The target is the 2Fe-2S ferredoxin-type domain of bovine mitochondrial adrenodoxin.

Target sequence: ITVHFINRDGETLTTKGKIGDSLLDVVVQNNLDIDGFGACEGTLACSTCHLIFEQHIFEKLEAITDEENDMLDLAYGLTDRSRLGCQICLTKAMDNMTVRVPDAV

Starting nanobody binder, numbered sequentially along the chain: EVQLVESGGGLVQPGGSLTLSCAASGFTVSNVLTAWYRQAPGKKRELVAYINHRGTTGYMDSVKGRFTISRDNAKNSVYLQMNSLRAEDTAVYYCAKGNRDYSTGEYSIGPYWGQGTLVTVSS

Structure prediction before any mutation:
């Protein structure tokens, strides 16, 4: 499926991923130029894979775990549509979705 | 005004222990997640441990079983007990306040940091 990442500079990075891949997998496997993304490699030890989702996609994501929620508390630019991308795996419904990469601090 | 003041750092031999303190003002520690980070020379700042508003704690693998985070609500302070210290634990340790206030549901723009306290583990 196709995913559009709006990078911090406003550039849209469009790439493809397999159903079942995490959004971190998509960034890494396609060498997307998102500085500092996924520093802990999906171990919930950082918030650098923080992504902001479209509302209609966000509403249908798997329920957030307490561990992910706690880590999100440390993320810069937290919103009510925020998840950690390493915890979100691609589904058919996500085809052509757009996610925004928040500013880093 | 939000402030976080770390203390308790120092020089210690491998295998030794230290207790770090984080005195908070301008917010109530029991309403937010508080975390300890560290930054070794030439390395990126990394999460060490956190304690959330419910008192649930989390630790990074490299410190599990050696470090304990705790909170004293009456003193509005957070502590990091560090045991079995290793040379690789040498770093400046920072206390951080999480972005969500669970008493109000409000978000701050980014985590707040203290000035740091230096821990040196050397023989």
């Amino acid at each position: 499926i196709t995913v559009h990442f709006i990078n911090r500079d406003g550039e849209t990075l469009t790439t493809k991923g397999k159903i079942g891949d995490s959004l971190l997998d998509v960034v890494v496997q396609n060498n997307l130029d998102i500085d500092g993304f996924g520093a802990c490699e999906g171990t919930l030890a950082c918030s650098t894979c923080h992504l902001i989702f479209e509302q209609h996609i966000f509403e249908k994501l798997e329920a957030i775990t307490d561990e992910e929620n706690d880590m999100l508390d440390l993320a810069y630019g937290l919103t009510d549509r925020s998840r950690l991308g390493c915890q979100i795996c691609l589904t058919k419904a996500m085809d052509n979705m757009t996610v925004r990469v928040p500013d880093a601090v | 005004e939000v402030q976080l003041v770390e203390s308790g750092g120092g020089l210690v031999q491998p295998g030794g222990s230290l207790t770090l303190s984080c005195a908070a003002s301008g917010f109530t520690v029991s309403n937010v997640l508080t975390a300890w980070y560290r930054q070794a020379p030439g390395k990126k700042r990394e999460l060490v441990a956190y304690i959330n508003h419910r008192g649930t704690t989390g630790y990074m693998d490299s410190v599990k079983g050696r470090f304990t985070i705790s909170r004293d609500n009456a003193k509005n302070s957070v502590y990091l007990q560090m045991n079995s210290l290793r040379a690789e634990d040498t770093a400046v340790y920072y206390c951080a306040k999480g972005n969500r206030d669970y008493s109000t549901g409000e978000y701050s723009i980014g985590p707040y940091w203290g000035q740091g306290t230096l821990v040196t583990v050397s023989s």

All structures and binding changes here are computed predictions, not measurements.

## Variant 1: positions 34, 106, 107 and 109

The binder's first substitutions are T34→I, E106→R, Y107→K and I109→R. T34 and E106 have no stable contacts. In CDR3, Y107 rests on target L78, while I109 lies against target Y76 and pairs backbones with G77.

Computed binding is about unchanged, so the starting design stays the running best. K107 forms a salt bridge to target D80 and R109 adds a hydrogen bond to Y76, but binder R54 loses its bridge to target D66. These changes may offset one another.

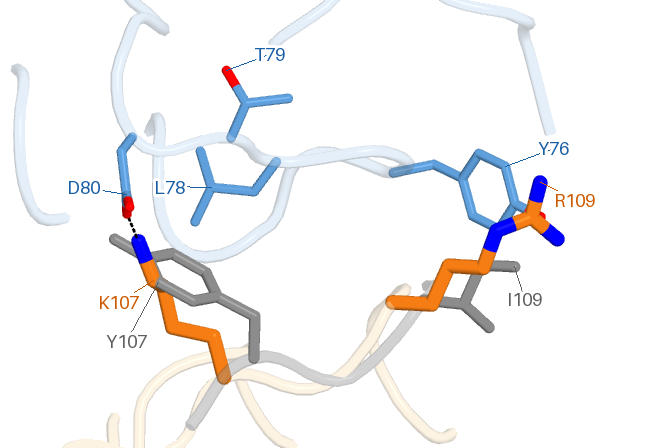
I109→R and Y107→K near target Y76, L78, T79 and D80, with old side chains gray, new ones orange and target residues blue. Here and below, any dashes link polar atoms that lie close in one sampled model; the text follows the consensus of the predictions, so the two can differ.

## Variant 2: positions 58, 99, 102 and 109

This variant combines G58→R in CDR2 with N99→Q, Y102→R and I109→S in CDR3. G58 has no lasting contact. N99 hydrogen-bonds to the target backbone at D73 and A75, Y102 bonds to target N69, and I109 touches target Y76 and G77.

The set is predicted to improve binding and becomes the running best. R58 hydrogen-bonds to the backbone of target T43 and L44, and R102 bridges to target D73. Q99 keeps only its backbone pairing with D73, and S109 disengages. The arginines plausibly outweigh these losses on an acidic surface, though neither is tested alone.

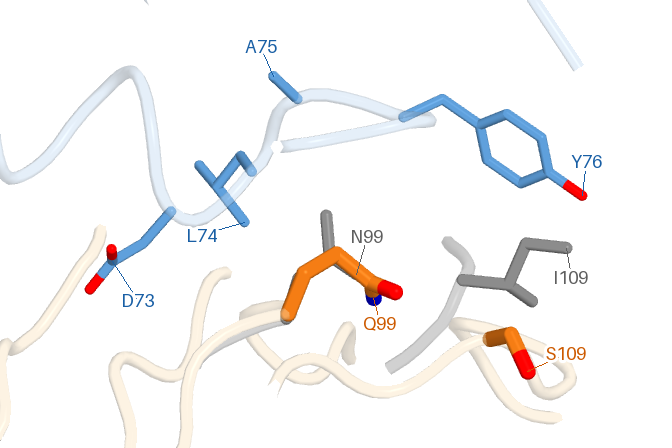
N99→Q and I109→S beside target D73, L74, A75 and Y76.

## Variant 3: positions 58, 99, 102 and 107

Next come R58→K, Q99→N, R102→Y and Y107→P. On the target, R58 contacts T43 and L44, Q99 and R102 engage D73, and Y107 covers L78 and T79.

The prediction is roughly level with the running best, which is retained. K58 bridges to target E67 and N99 recovers its bonds to the target backbone, while Y102 trades the D73 bridge for a bond to N69 and P107 loses contact. Gains and losses seem to balance.

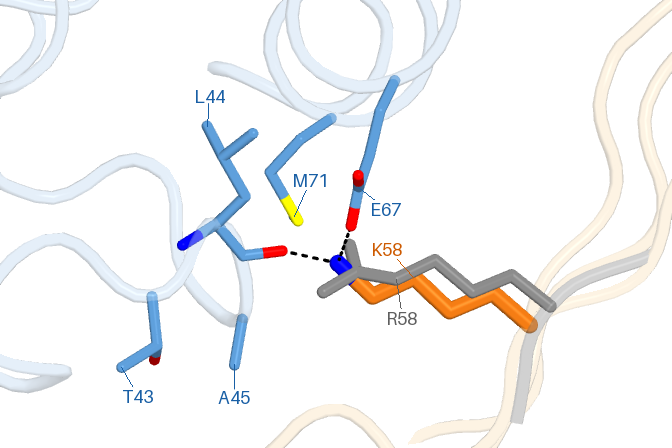
R58→K among target T43, L44, A45, E67 and M71.

## Variant 4: positions 102 and 107

R102→Y and Y107→R exchange two binder side chains. Beforehand, R102 bridges to target D73 and Y107 lies on target L78 and T79.

The variant comes out slightly ahead in the prediction, and both substitutions carry forward. Y102 hydrogen-bonds to target N69 and D73. R107 still lies along L78 and T79 and adds a salt bridge to target D80. Arginine may suit this loop because it offers both a long stem for packing and a charged tip.

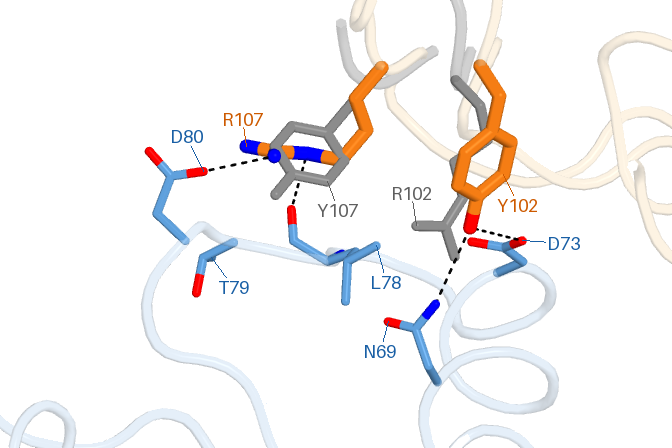
Y107→R and R102→Y with target N69, D73, L78, T79 and D80.

## Variant 5: positions 54, 58, 98 and 100

The substitutions are R54→L, R58→D, G98→K and R100→H. R54 grazes target D66, R58 contacts target T43, L44 and E67, and G98 just reaches target D73 and L74. R100 bonds to target N69 and bridges to D73.

Computed binding goes down sharply, and the variant is dropped. The binder cannot be placed reliably, so its contacts are unknown. Removing three arginines from beside acidic residues is one likely cost, and crowding at position 98 is another.

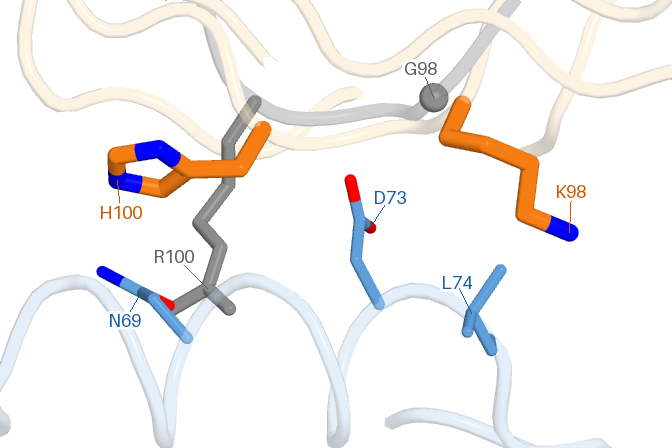
R100→H and G98→K near target N69, D73 and L74, with the old binder laid onto the new pose.

## Variant 6: positions 33, 58, 98 and 111

Here the binder receives L33→I, R58→M, G98→K and P111→A. L33 sits against D70, D73 and L74 of the target helix, R58 reaches target T43, L44 and E67, and G98 and P111 both adjoin target L74.

This variant scores far below the running best and is set aside. No dependable binding arrangement emerges. Three substitutions surround L74, so disturbed packing there is a reasonable guess.

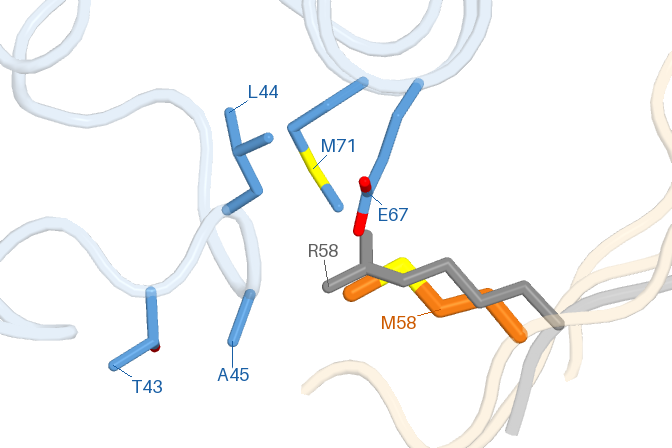
R58→M with target T43, L44, A45, E67 and M71.

## Variant 7: positions 50, 98, 99 and 111

Y50→K, G98→Y, Q99→H and P111→L are made together. Y50 hydrogen-bonds to target D70, and Q99 to the target backbone at L72, D73 and A75. G98 brushes target L74, on which P111 rests.

The combination is predicted to be severely damaging and is not kept. Placement is again too uncertain to read contacts. Like the previous two variants, it puts a large side chain at position 98, where there may be little room.

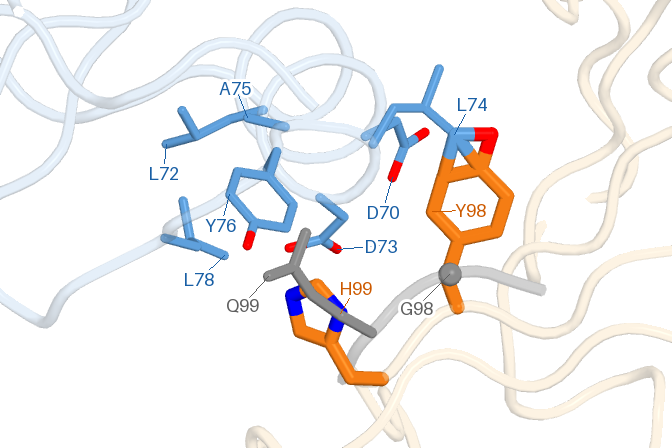
Q99→H and G98→Y near target D70, L72 to Y76, and L78.

## Variant 8: positions 35 and 109

This variant pairs A35→I in CDR1 with S109→A. A35 sits against target L74, and S109 only skims target Y76 and G77.

It comes out far behind in the prediction, leaving the running best in place. I35 still touches L74, but binder Y37 no longer does, and binder L33 and L47 lose target D73 and A45, respectively. Since A109 sits much as serine did, the likelier cause is the bulkier isoleucine wedging the surfaces apart.

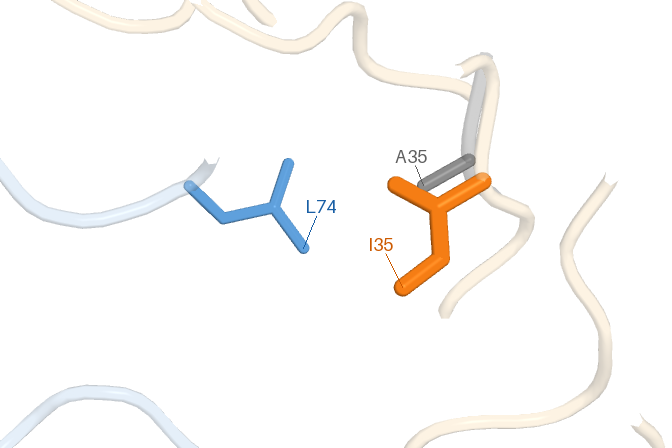
A35→I next to target L74.

## Variant 9: positions 99, 100, 102 and 107

CDR3 takes Q99→Y, R100→H, Y102→P and R107→W. The first three original residues all engage target D73, and R107 bridges to target D80.

These substitutions are predicted to impair binding greatly, and none is kept. Y99 and H100 hold D73 only through their backbones, P102 makes glancing contacts, and W107 finds no stable partner. Both salt bridges vanish and binder E106 comes close to the like-charged D80, which suggests a poorer charge match.

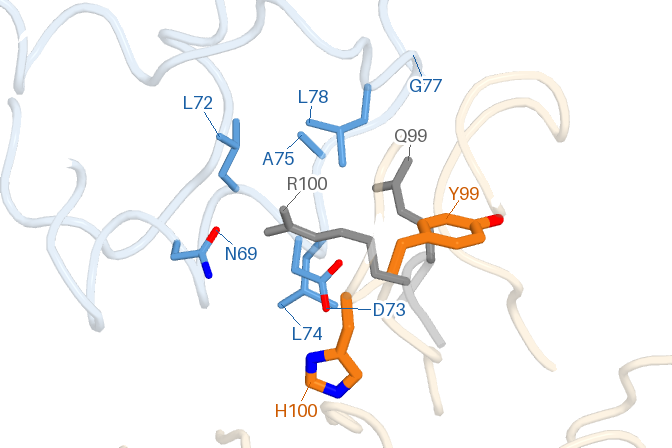
Q99→Y and R100→H with target N69, L72 to A75, G77 and L78.

## Variant 10: positions 107 and 109

R107→Y and S109→R move an arginine along CDR3. R107 contacts target L78, T79 and D80, whereas S109 lightly touches target Y76 and G77.

Computed binding goes down slightly, so the running best stands. Y107 preserves the packing but not the D80 bridge, and R109 gains nothing over serine. A positive charge appears more useful where it reaches an acidic partner.

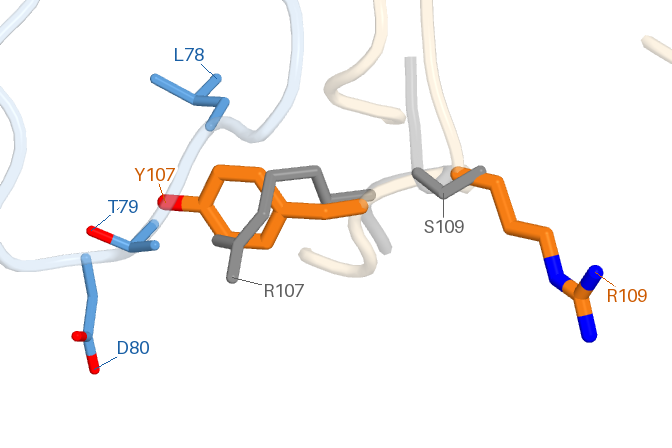
R107→Y and S109→R with target L78, T79 and D80.

## Variant 11: positions 32, 57, 102 and 103

The substitutions are V32→Y, T57→P, Y102→R and S103→E. Of the original residues, only Y102 consistently touches the target, at N69 and D73.

The variant scores slightly above the running best and replaces it. R102 bridges to both target D70 and D73 and bonds to the N69 backbone, while the other three stay off the interface. Elsewhere, binder P111 and W113 gain contact with target Y76. The new bridges may help, although indirect effects of the other substitutions cannot be excluded.

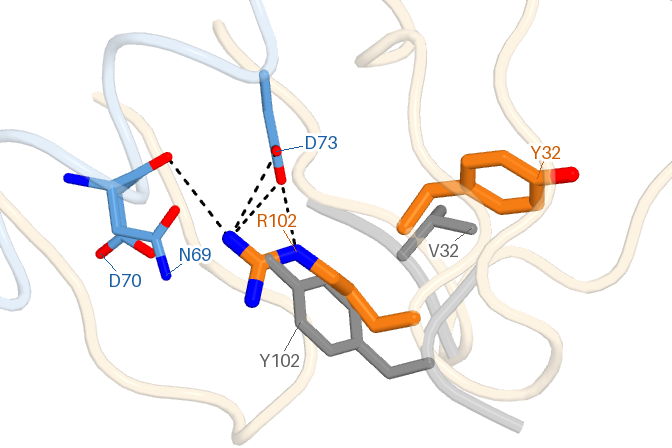
Y102→R and V32→Y with target N69, D70 and D73.

## Variant 12: positions 99 and 100

Q99→S and R100→S shorten two binder residues that lie against target D73 and L78. R100 also bridges to D73 and bonds to target N69.

The pair is predicted to be damaging and is discarded. Both serines hydrogen-bond to D73, but the packing and the bridge are gone, and binder R102 loses target D70. Hydrogen bonds alone seem not to replace reach and charge.

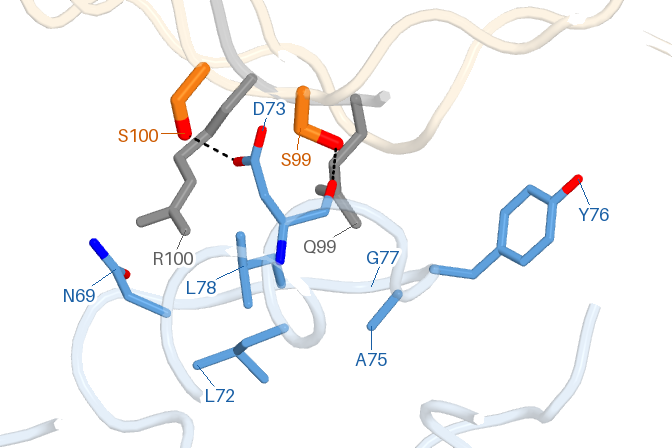
Q99→S and R100→S near target N69, L72, D73 and A75 to L78.

## Variant 13: positions 52, 98, 100 and 111

This variant carries N52→R, G98→Y, R100→Y and P111→M. On the target, N52 bonds to D70, G98 grazes D73 and L74, R100 engages N69, D73 and L78, and P111 rests on L74 and Y76.

It scores far below the running best and is not adopted. There is no trustworthy pose to explain why, though the result again fits crowding at position 98.

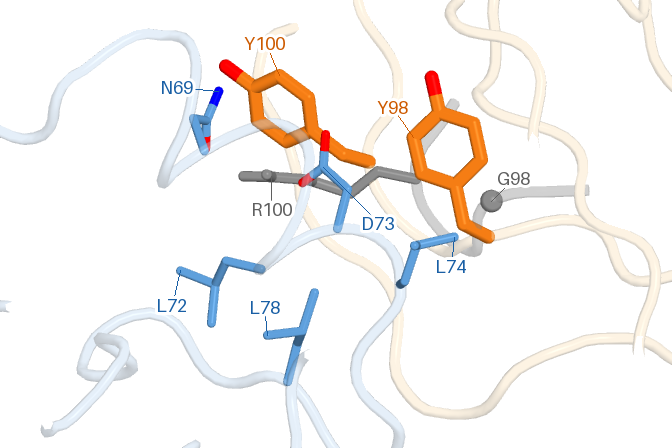
R100→Y and G98→Y with target N69, L72, D73, L74 and L78.

## Variant 14: positions 57, 58, 102 and 111

The binder takes P57→I, R58→K, R102→Y and P111→H. P57 has no stable contact. R58 touches target T43, L44 and E67, R102 bridges to target D70 and D73, and P111 lies on target L74 and Y76.

Computed binding goes down, and the running best is unchanged. I57 stays off the target, K58 gains a bridge to E67 but loses T43, Y102 bonds only to N69, and H111 leaves L74 to contact target A75 and Y76. R58→K and R102→Y are tolerated within variant 3, so the cost may lie in removing the prolines, or in losing R102's more recent bridge to D70.

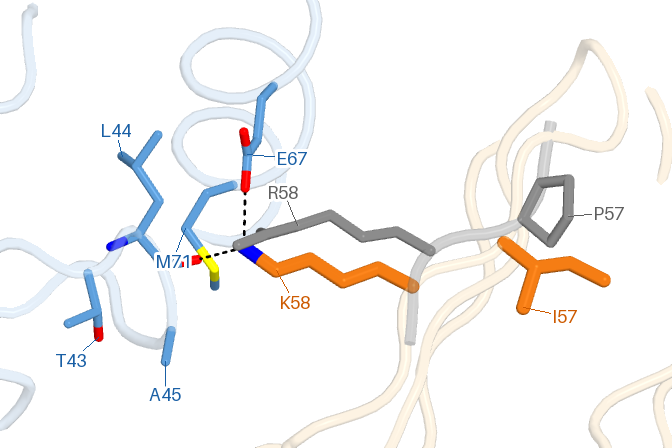
R58→K and P57→I with target T43, L44, A45, E67 and M71.

## What the predictions favor

The overall best is variant 11, which builds on variants 2 and 4 and comes out far ahead of the start in predicted binding. Its modelled interface is moderately confident.

Final sequence: EVQLVESGGGLVQPGGSLTLSCAASGFTVSNYLTAWYRQAPGKKRELVAYINHRGTPRYMDSVKGRFTISRDNAKNSVYLQMNSLRAEDTAVYYCAKGQRDRETGERSSGPYWGQGTLVTVSS

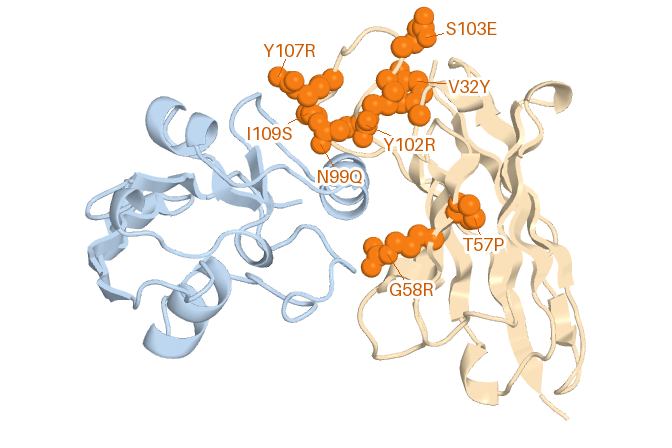
The final complex, with the target pale blue, the binder pale orange and side chains that differ from the start as orange spheres.

Every variant changes several residues, so preferences at single positions are inferences. The predictions favor a snug nonpolar seat for target L74, built from binder L33, A35, Y37 and P111, with Y50 and N52 meeting target D70 alongside.

Around that seat, they favor long polar or positive side chains. Binder Q99 and R100 engage target D73, R107 reaches target D80, and R58 holds the target backbone at T43 and L44. R102 can bridge target D70 and D73, though tyrosine is tolerated there in some combinations.

They disfavor stripping the CDR3 arginines of their acidic partners and adding bulk near L74. Small residues at binder positions 35 and 98 and proline at 111 look safest, since every variant that replaces one of them is predicted to bind less well.